# Reshaping a nanobody against a YopX domain protein

The target is a YopX protein domain-containing protein from Flavobacteriales, possibly a single domain of it: MTVEDLVGSYSVQGSNQEEDNSISYHGILTLSLDENNRIIAQWIIGDQLQNGTGFYKDQILVINFNYEGEDQKIYKGVAVYRCISKDQLDGFWSEKHGNTLYLGIEYCERIDRTEFLH

The starting binder is a nanobody (VHH): DVQLVESGGGLVQPGGSLRLSCAASGFTSSTAIMGWFRQAPGKEREFIGAIRVKTGKTWYAYSEKGRFTISRDNSKNTLYLQMNSLRPEDTAVYYCAAFEIDPETNRLTIYWGQGTLVTVSS

The two are predicted to dock like this:
Amino acid sequence: MTVEDLVGSYSVQGSNQEEDNSISYHGILTLSLDENNRIIAQWIIGDQLQNGTGFYKDQILVINFNYEGEDQKIYKGVAVYRCISKDQLDGFWSEKHGNTLYLGIEYCERIDRTEFLH
Amino acid sequence: DVQLVESGGGLVQPGGSLRLSCAASGFTSSTAIMGWFRQAPGKEREFIGAIRVKTGKTWYAYSEKGRFTISRDNSKNTLYLQMNSLRPEDTAVYYCAAFEIDPETNRLTIYWGQGTLVTVSS
């Protein structure tokens, strides 16, 4: 599996940095490549847009992410995904201002046409 | 339920421009983001860009390089995609999407339109 295989959009469900890893948010992750074949990540989580850049090696995808909070401050963190396949990414993340005792989790599944709702 | 109907697709020459529309109905307070996607034959669905309904903030896929512009007419509940400098590689079915979080179940629902075909060819 190559970095090009990861390009596309995934549905996302995940949890925040809390003791309870119950799913608490949903969204979309889109992965693309820049001119230098670096990974560009963009998330739509609820009504929030988040950005990231990263790299891929040996089924591990690492993304440095950031987003602007409602207070207009920039929040930063790192997400790490095990790429089970090009269609399934299982990950965890931590942001700088989050609770350092816990990791967030994220499960990502590739979106395809057969999941359309009319 | 949110219903989305795209229009404005068609045949256009390379270098041309086209504006797609997405008429939306059934919006709820849980509908936070609308966006555009496209899918070329044999390819994965590709994100183009999105707009935050409450604020009008827009965000674009890195790969679009500033040729496409998303806007929304709040009075008509219509989302637009302005596409300029079109290339044959832009040939695809273009889909409008709305993102809704069910406040009772915390489930994400993505509502899709039927799509509108854009063909860029001489």

The site lies mostly on the target's strands, including Ser9, Ser11, Gln13, His26, Gly27, Ile28, Thr30, Gln42, Ile44, Leu49 and Glu109, with loops supplying residues such as Gly46, Asp47, Ile111 and Asp112. Residues are numbered sequentially along each chain, without an antibody numbering scheme. All structures and outcomes here come from computation, and none has been measured in an experiment.

## 1. W59I

What happens when isoleucine replaces the binder's Trp59, a CDR2 residue that rests against the target's Gln42, Leu49 and Asn51?

The mutant is predicted to bind worse than the starting design, which remains the current lead. Its placement on the target is too uncertain to read new contacts from. A plausible explanation is that isoleucine cannot cover the surface spanned by the broad indole ring.

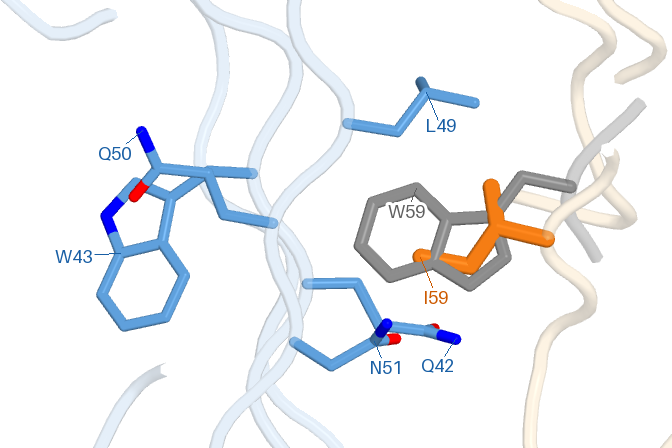
W59I beside target Gln42, Leu49 and Asn51, with the old side chain gray, the new one orange and target residues blue, as in every close-up. Here and below, any dashes link polar atoms that lie close in one sampled model; the text follows the consensus of the predictions, so the two can differ.

## 2. L108M

Leu108 in the binder's CDR3 lies against the target's His26 and Gly27; how does methionine fare there?

This mutant is expected to be a stronger binder and becomes the current lead. Met108 keeps the His26 contact as the nanobody shifts. Binder Arg45 trades target Phe116 for Asp112, binder Arg52 meets Gly46, and binder Lys57 hydrogen-bonds to the backbone of Asp47. The flexible, unbranched methionine may let the whole interface settle differently.

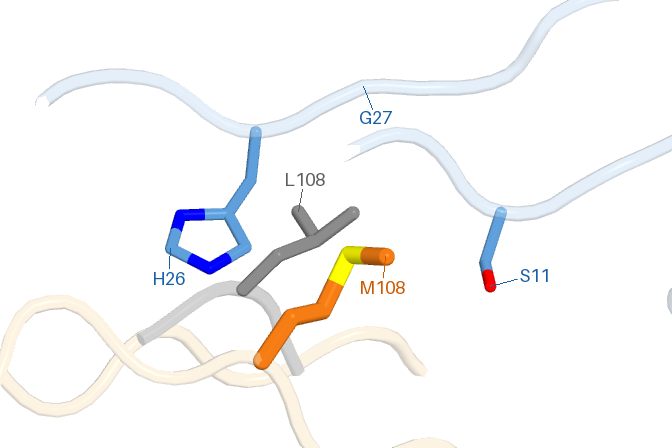
L108M with target Ser11, His26 and Gly27.

## 3. I110L

Does it matter if CDR3's Ile110, which touches target Ile111, becomes its isomer leucine?

The mutation is predicted to be harmful and is dropped. Leu110 still touches Ile111, while binder Trp59 loses contact with target Asp47. Moving the side chain's branch may alter how CDR3 sits, though the contacts offer little explanation.

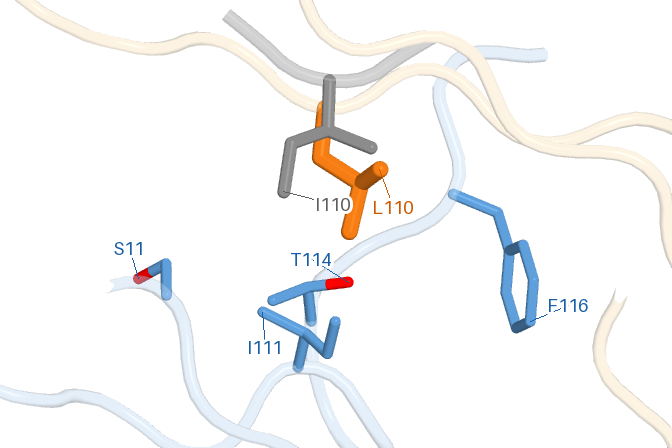
I110L with target Ser11, Ile111, Thr114 and Phe116.

## 4. K57R

Lys57 in CDR2 hydrogen-bonds to the backbone of target Asp47; what does arginine do in its place?

Predicted binding is about the same, and the current lead keeps lysine. Arg57 has no consistent partner, and binder Tyr111 and Trp112 lose contact with target Leu117 and Thr114, respectively. The lysine's hydrogen bond therefore seems to contribute little.

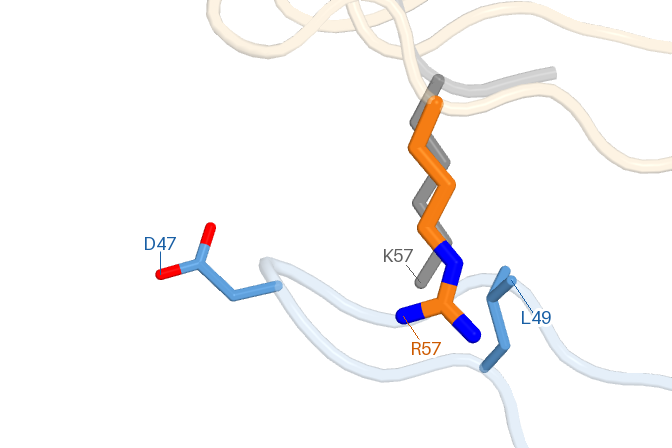
K57R with target Asp47 and Leu49.

## 5. R107Y

What comes of putting tyrosine in place of CDR3's Arg107, which only grazes target His26?

The mutant is expected to be a weaker binder, so arginine stays. Tyr107 does settle against His26, but the nanobody moves. Binder Phe37 leaves target Ile111, Arg52 loses its packing against target Gly46, and Lys57 loses its hydrogen bond to target Asp47. The local gain apparently costs more elsewhere.

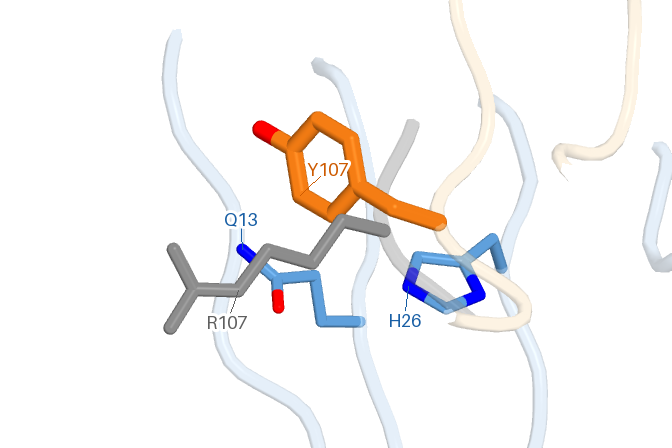
R107Y with target Gln13 and His26.

## 6. I110T

How does the binder respond when Ile110, still against target Ile111, becomes the smaller, more polar threonine?

It is predicted to bind better, and I110T joins L108M in the current lead. Thr110 only brushes Ile111, but binder Arg107 gains a salt bridge to target Glu109, Met108 reaches target Ile28, and Phe37 moves from target Ile111 to Ser9. Binder Glu44 loses its salt bridge to Lys86, and binder Arg52 its packing against Asp47. Threonine keeps isoleucine's branch near the backbone with less bulk, which may give its neighbors room to fit.

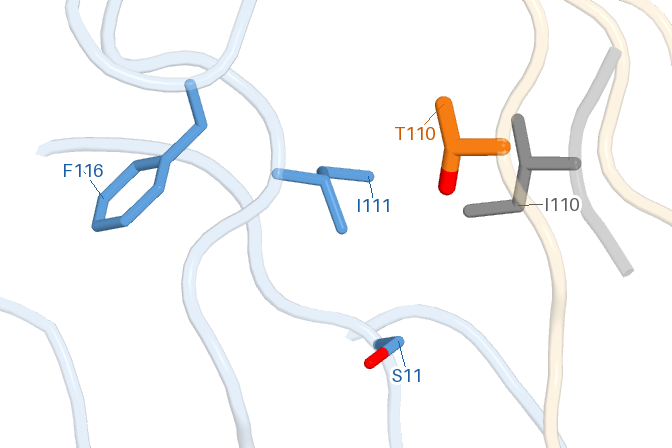
I110T with target Ser11, Ile111 and Phe116.

## 7. M108L

Now that binder Met108 lies across the target's Ser11, Gly27 and Ile28, what does a return to leucine do?

The reversal is predicted to be harmful, and methionine is retained. Leu108 holds only the Ser11 contact. Its shorter, forked side chain probably follows this strand surface less well, in line with the earlier comparison of the two residues.

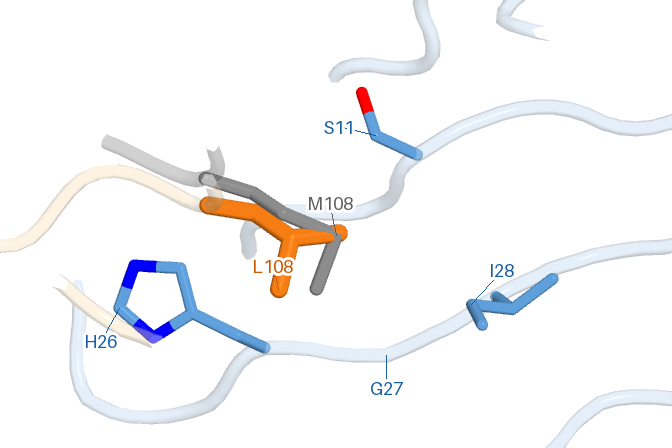
M108L with target Ser11, His26, Gly27 and Ile28.

## 8. M108V

And if valine replaces the same Met108, over target Ser11, Gly27 and Ile28?

This mutant is predicted to bind far worse and is set aside. Val108 touches His26 instead, and the nanobody changes position. Binder Phe37 and Arg45 lose target Ser9 and Asp112, and binder Arg52 loses its hydrogen bond to the Gly46 backbone. Valine may be too short to support the previous arrangement.

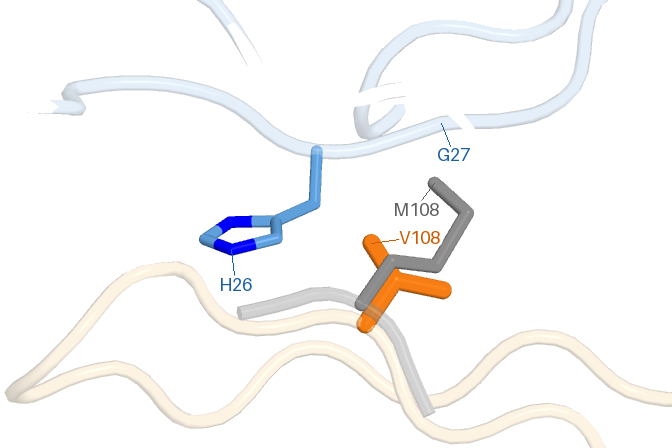
M108V near target His26 and Gly27, with the old binder laid onto the new pose.

## 9. R107K

Binder Arg107 forms a salt bridge with target Glu109; what changes with lysine?

The swap is predicted to be harmless, but brings no gain and is not carried forward. Lys107 only skims Gln13, His26 and Glu109, and binder Trp112 loses target Asp112. A well-formed salt bridge seems dispensable here, although the retained positive charge could still matter.

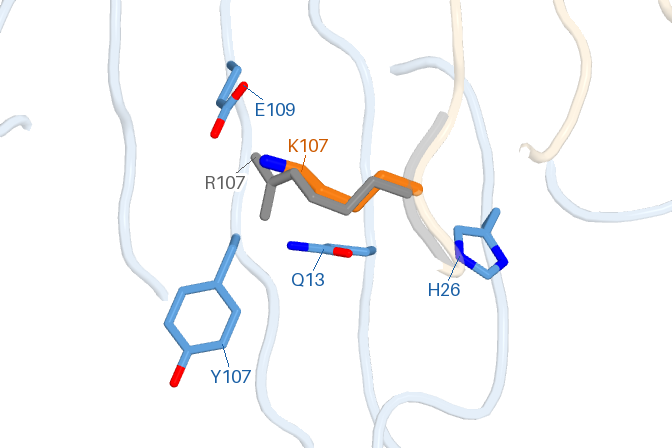
R107K with target Gln13, His26, Tyr107 and Glu109.

## 10. S29D, A32E and I33W

In CDR1, Ser29 and Ala32 have no stable contact with the target, while Ile33 touches target Ile28. What if they become aspartate, glutamate and tryptophan, respectively?

The triple mutant is expected to be a stronger binder, and all three mutations enter the current lead. Trp33 spreads over the target's Gly27, Ile28, Ile44, Ile45 and Gly46, and hydrogen-bonds to the Gly46 backbone. Binder Thr55 gains packing and a hydrogen bond with target Asp47, while Met108 gives up target Gly27 and Ile28.

Glycines leave room for a flat ring, and the neighboring isoleucines offer it a nonpolar surface. Since Asp29 and Glu32 find no lasting partners, tryptophan is the likeliest contributor, but this mutant alone cannot separate the three.

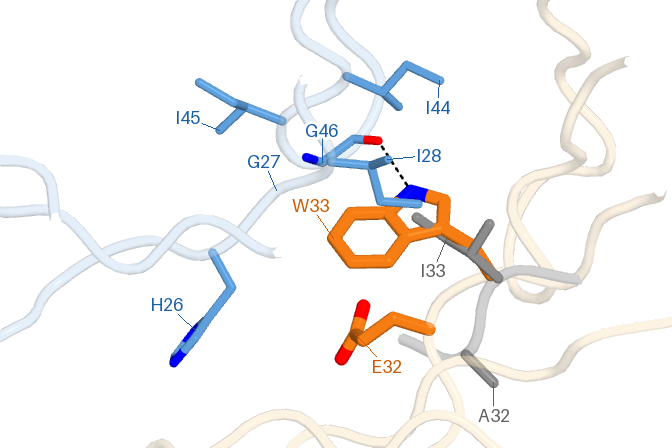
I33W and A32E with target Gly27, Ile28, Ile44, Ile45 and Gly46.

## 11. R107K, M108P and T110V

In CDR3, Arg107 now only brushes target Glu109, Met108 rests on target Ser11, and Thr110 grazes target Ile111. How do lysine, proline and valine do in their places?

Together they are predicted to be harmful, and none is kept. Lys107 lightly touches Gln13, Pro108 meets Ser11 and Gln13, and both Val110 and binder Trp112 lie against Ile111. These added contacts do not explain the decline. Proline may constrain the loop, or valine may lack something threonine's hydroxyl provides.

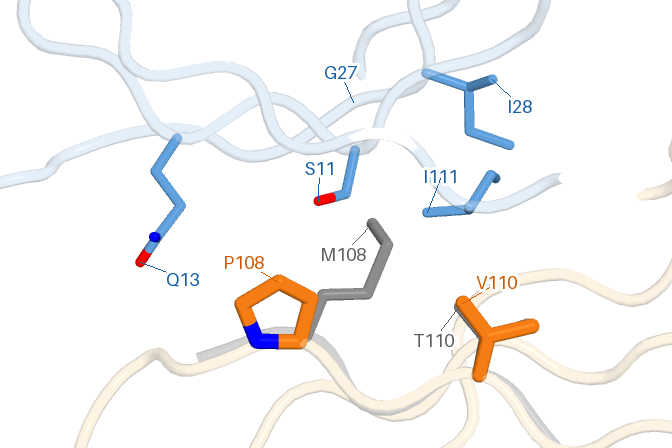
M108P and T110V with target Ser11, Gln13 and Ile111.

## 12. F99A, I101A and M108Q

CDR3's Phe99 contacts target Ile28 and Ile111, its Ile101 contacts His26, and its Met108 contacts Ser11. What follows when the first two become alanine and the third glutamine?

The result is expected to be a much weaker binder, leaving the current lead unchanged. Neither alanine holds a target contact, and Gln108 moves to His26 as the nanobody shifts. Binder Trp33 loses Gly27, and hydrogen bonds from binder Arg52 to Gly46 and binder Asn106 to His26 disappear, although Trp112 gains target Ile111. Removing so much nonpolar bulk probably unseats CDR3, but no single mutation can be blamed.

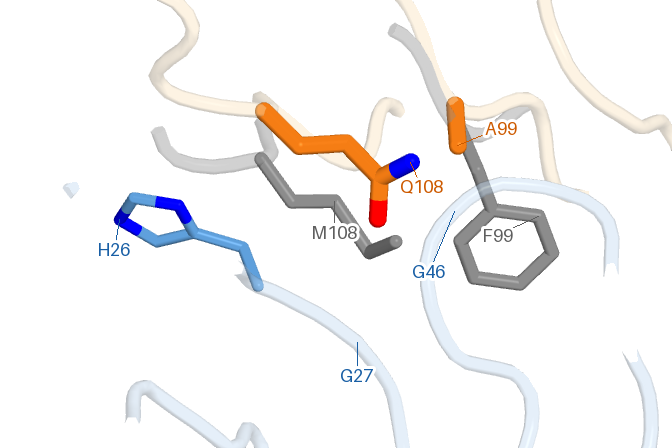
M108Q and F99A with target His26, Gly27 and Gly46, the old binder laid onto the new pose.

## 13. A50V

Ala50 in CDR2 just reaches target Ile44; what is the effect of enlarging it to valine?

Predicted binding is essentially unchanged, so alanine stays. Val50 makes fuller contact with Ile44. That residue is already covered by binder Trp33 and Trp59, so more packing may have little to add.

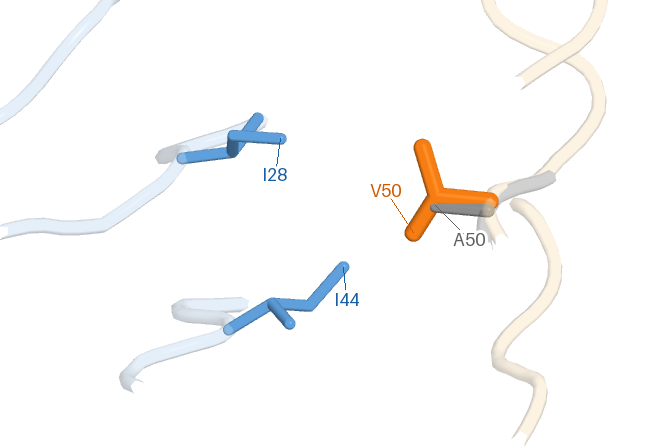
A50V with target Ile28 and Ile44.

## 14. I101R

What happens when CDR3's Ile101, which leans on target His26, becomes arginine?

The mutant is predicted to bind far worse and is discarded. Arg101 still contacts His26, and binder Arg107, Met108 and Trp112 even gain target Gln13, His26 and Ile111, respectively. The contacts do not account for the loss. One possibility is the cost of partly burying a charge where a compact nonpolar group sat.

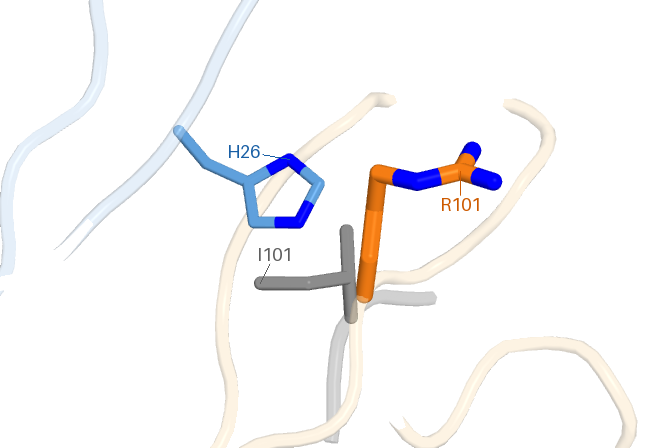
I101R with target His26.

## 15. R52I, F99L and M108P

Binder Arg52 lies against target Gly46, hydrogen-bonds to its backbone and forms a salt bridge with Asp47. What if it becomes isoleucine, while Phe99 (on target Ile28 and Ile111) becomes leucine and Met108 (on target Ser11) becomes proline?

The combination is predicted to be very harmful and is not adopted. Ile52 touches Asp47 but can make neither polar interaction, Leu99 has no dependable contact, and Pro108 sits on His26. Binder Thr55 also loses its hydrogen bond to Asp47. Both the polar and the aromatic losses could matter, and their shares cannot be separated from proline's.

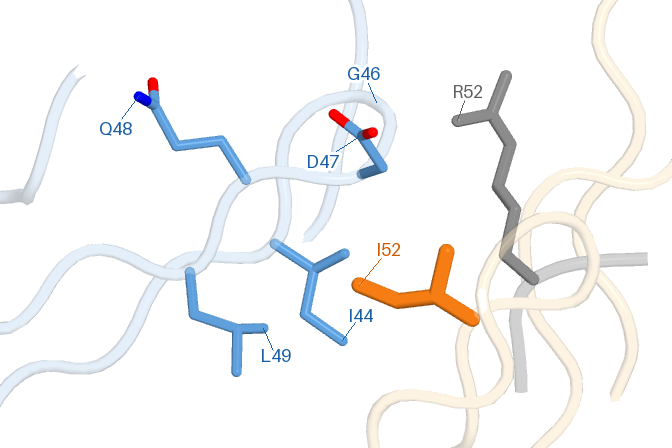
R52I with target Ile44, Gly46, Asp47 and Leu49.

## 16. W33I

Binder Trp33 covers target Gly27, Ile28 and Ile44 through Gly46, with a hydrogen bond to the Gly46 backbone. What does restoring isoleucine do, with Asp29 and Glu32 left in place?

The mutant is predicted to bind worse, so tryptophan remains. Ile33 reaches only Ile28, and binder Thr55 loses its packing against Asp47, though Met108 regains target Gly27. This comparison isolates position 33 and supports a benefit from the tryptophan itself, probably through its broad ring and hydrogen bond. Whether the two acidic residues help is still unknown.

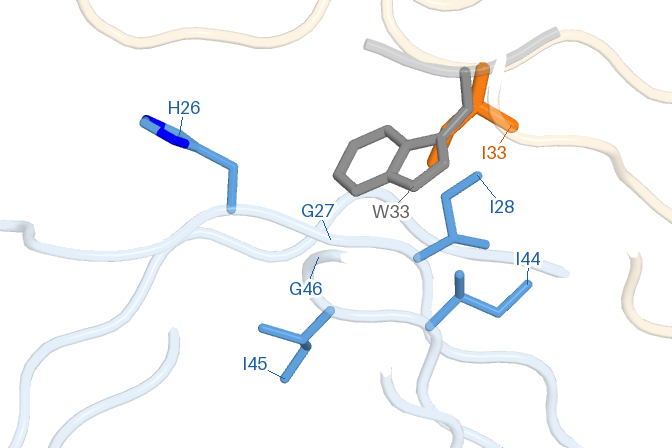
W33I with target Gly27, Ile28, Ile44, Ile45 and Gly46.

## Which design comes out ahead?

The best design is mutant 10, carrying S29D, A32E, I33W, L108M and I110T: DVQLVESGGGLVQPGGSLRLSCAASGFTDSTEWMGWFRQAPGKEREFIGAIRVKTGKTWYAYSEKGRFTISRDNSKNTLYLQMNSLRPEDTAVYYCAAFEIDPETNRMTTYWGQGTLVTVSS

It is predicted to bind far better than the starting nanobody, and its interface is modelled with confidence.

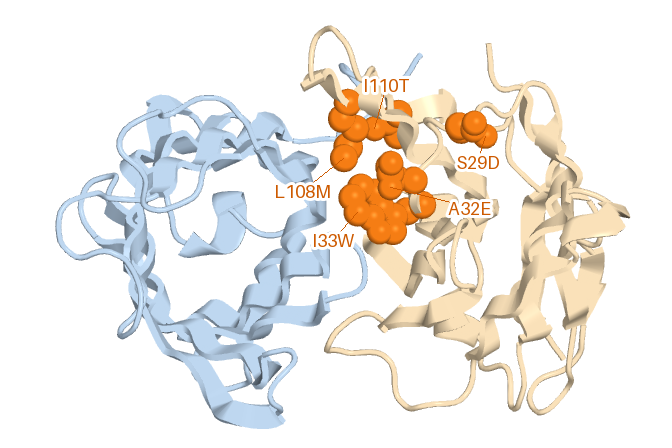
The whole final complex, with the target pale blue, the binder pale orange and side chains that differ from the start as orange spheres.

## What does this target want from a binder?

The predictions favor broad aromatic side chains over the target's glycine- and isoleucine-rich surface. Binder Trp33 covers the patch around Gly27, Ile28 and Ile44, and Trp59 lies on target Ile44, Asp47 and Leu49. Isoleucine is a poorer choice at either position. Nearby, binder Arg52, Thr55 and Lys57 supply polar partners for the target's Gly46–Asp47 loop, though Lys57's bond appears dispensable and Arg52 is changed only alongside other residues.

In CDR3, the predictions favor nonpolar Ile101 against target His26, flexible methionine at 108, and threonine over isoleucine or leucine at 110. Phe99, bridging target Ile28 and Ile111, looks worth keeping, although that evidence comes only from combined mutations.

The changes to avoid, by these predictions, are arginine at 101, tyrosine at 107, leucine or especially valine at 108, and wholesale trimming of CDR3's nonpolar side chains. A50V, K57R and R107K are each tolerated without gain. An added contact alone does not ensure better predicted binding, so each mutation is best judged by what happens across the whole interface.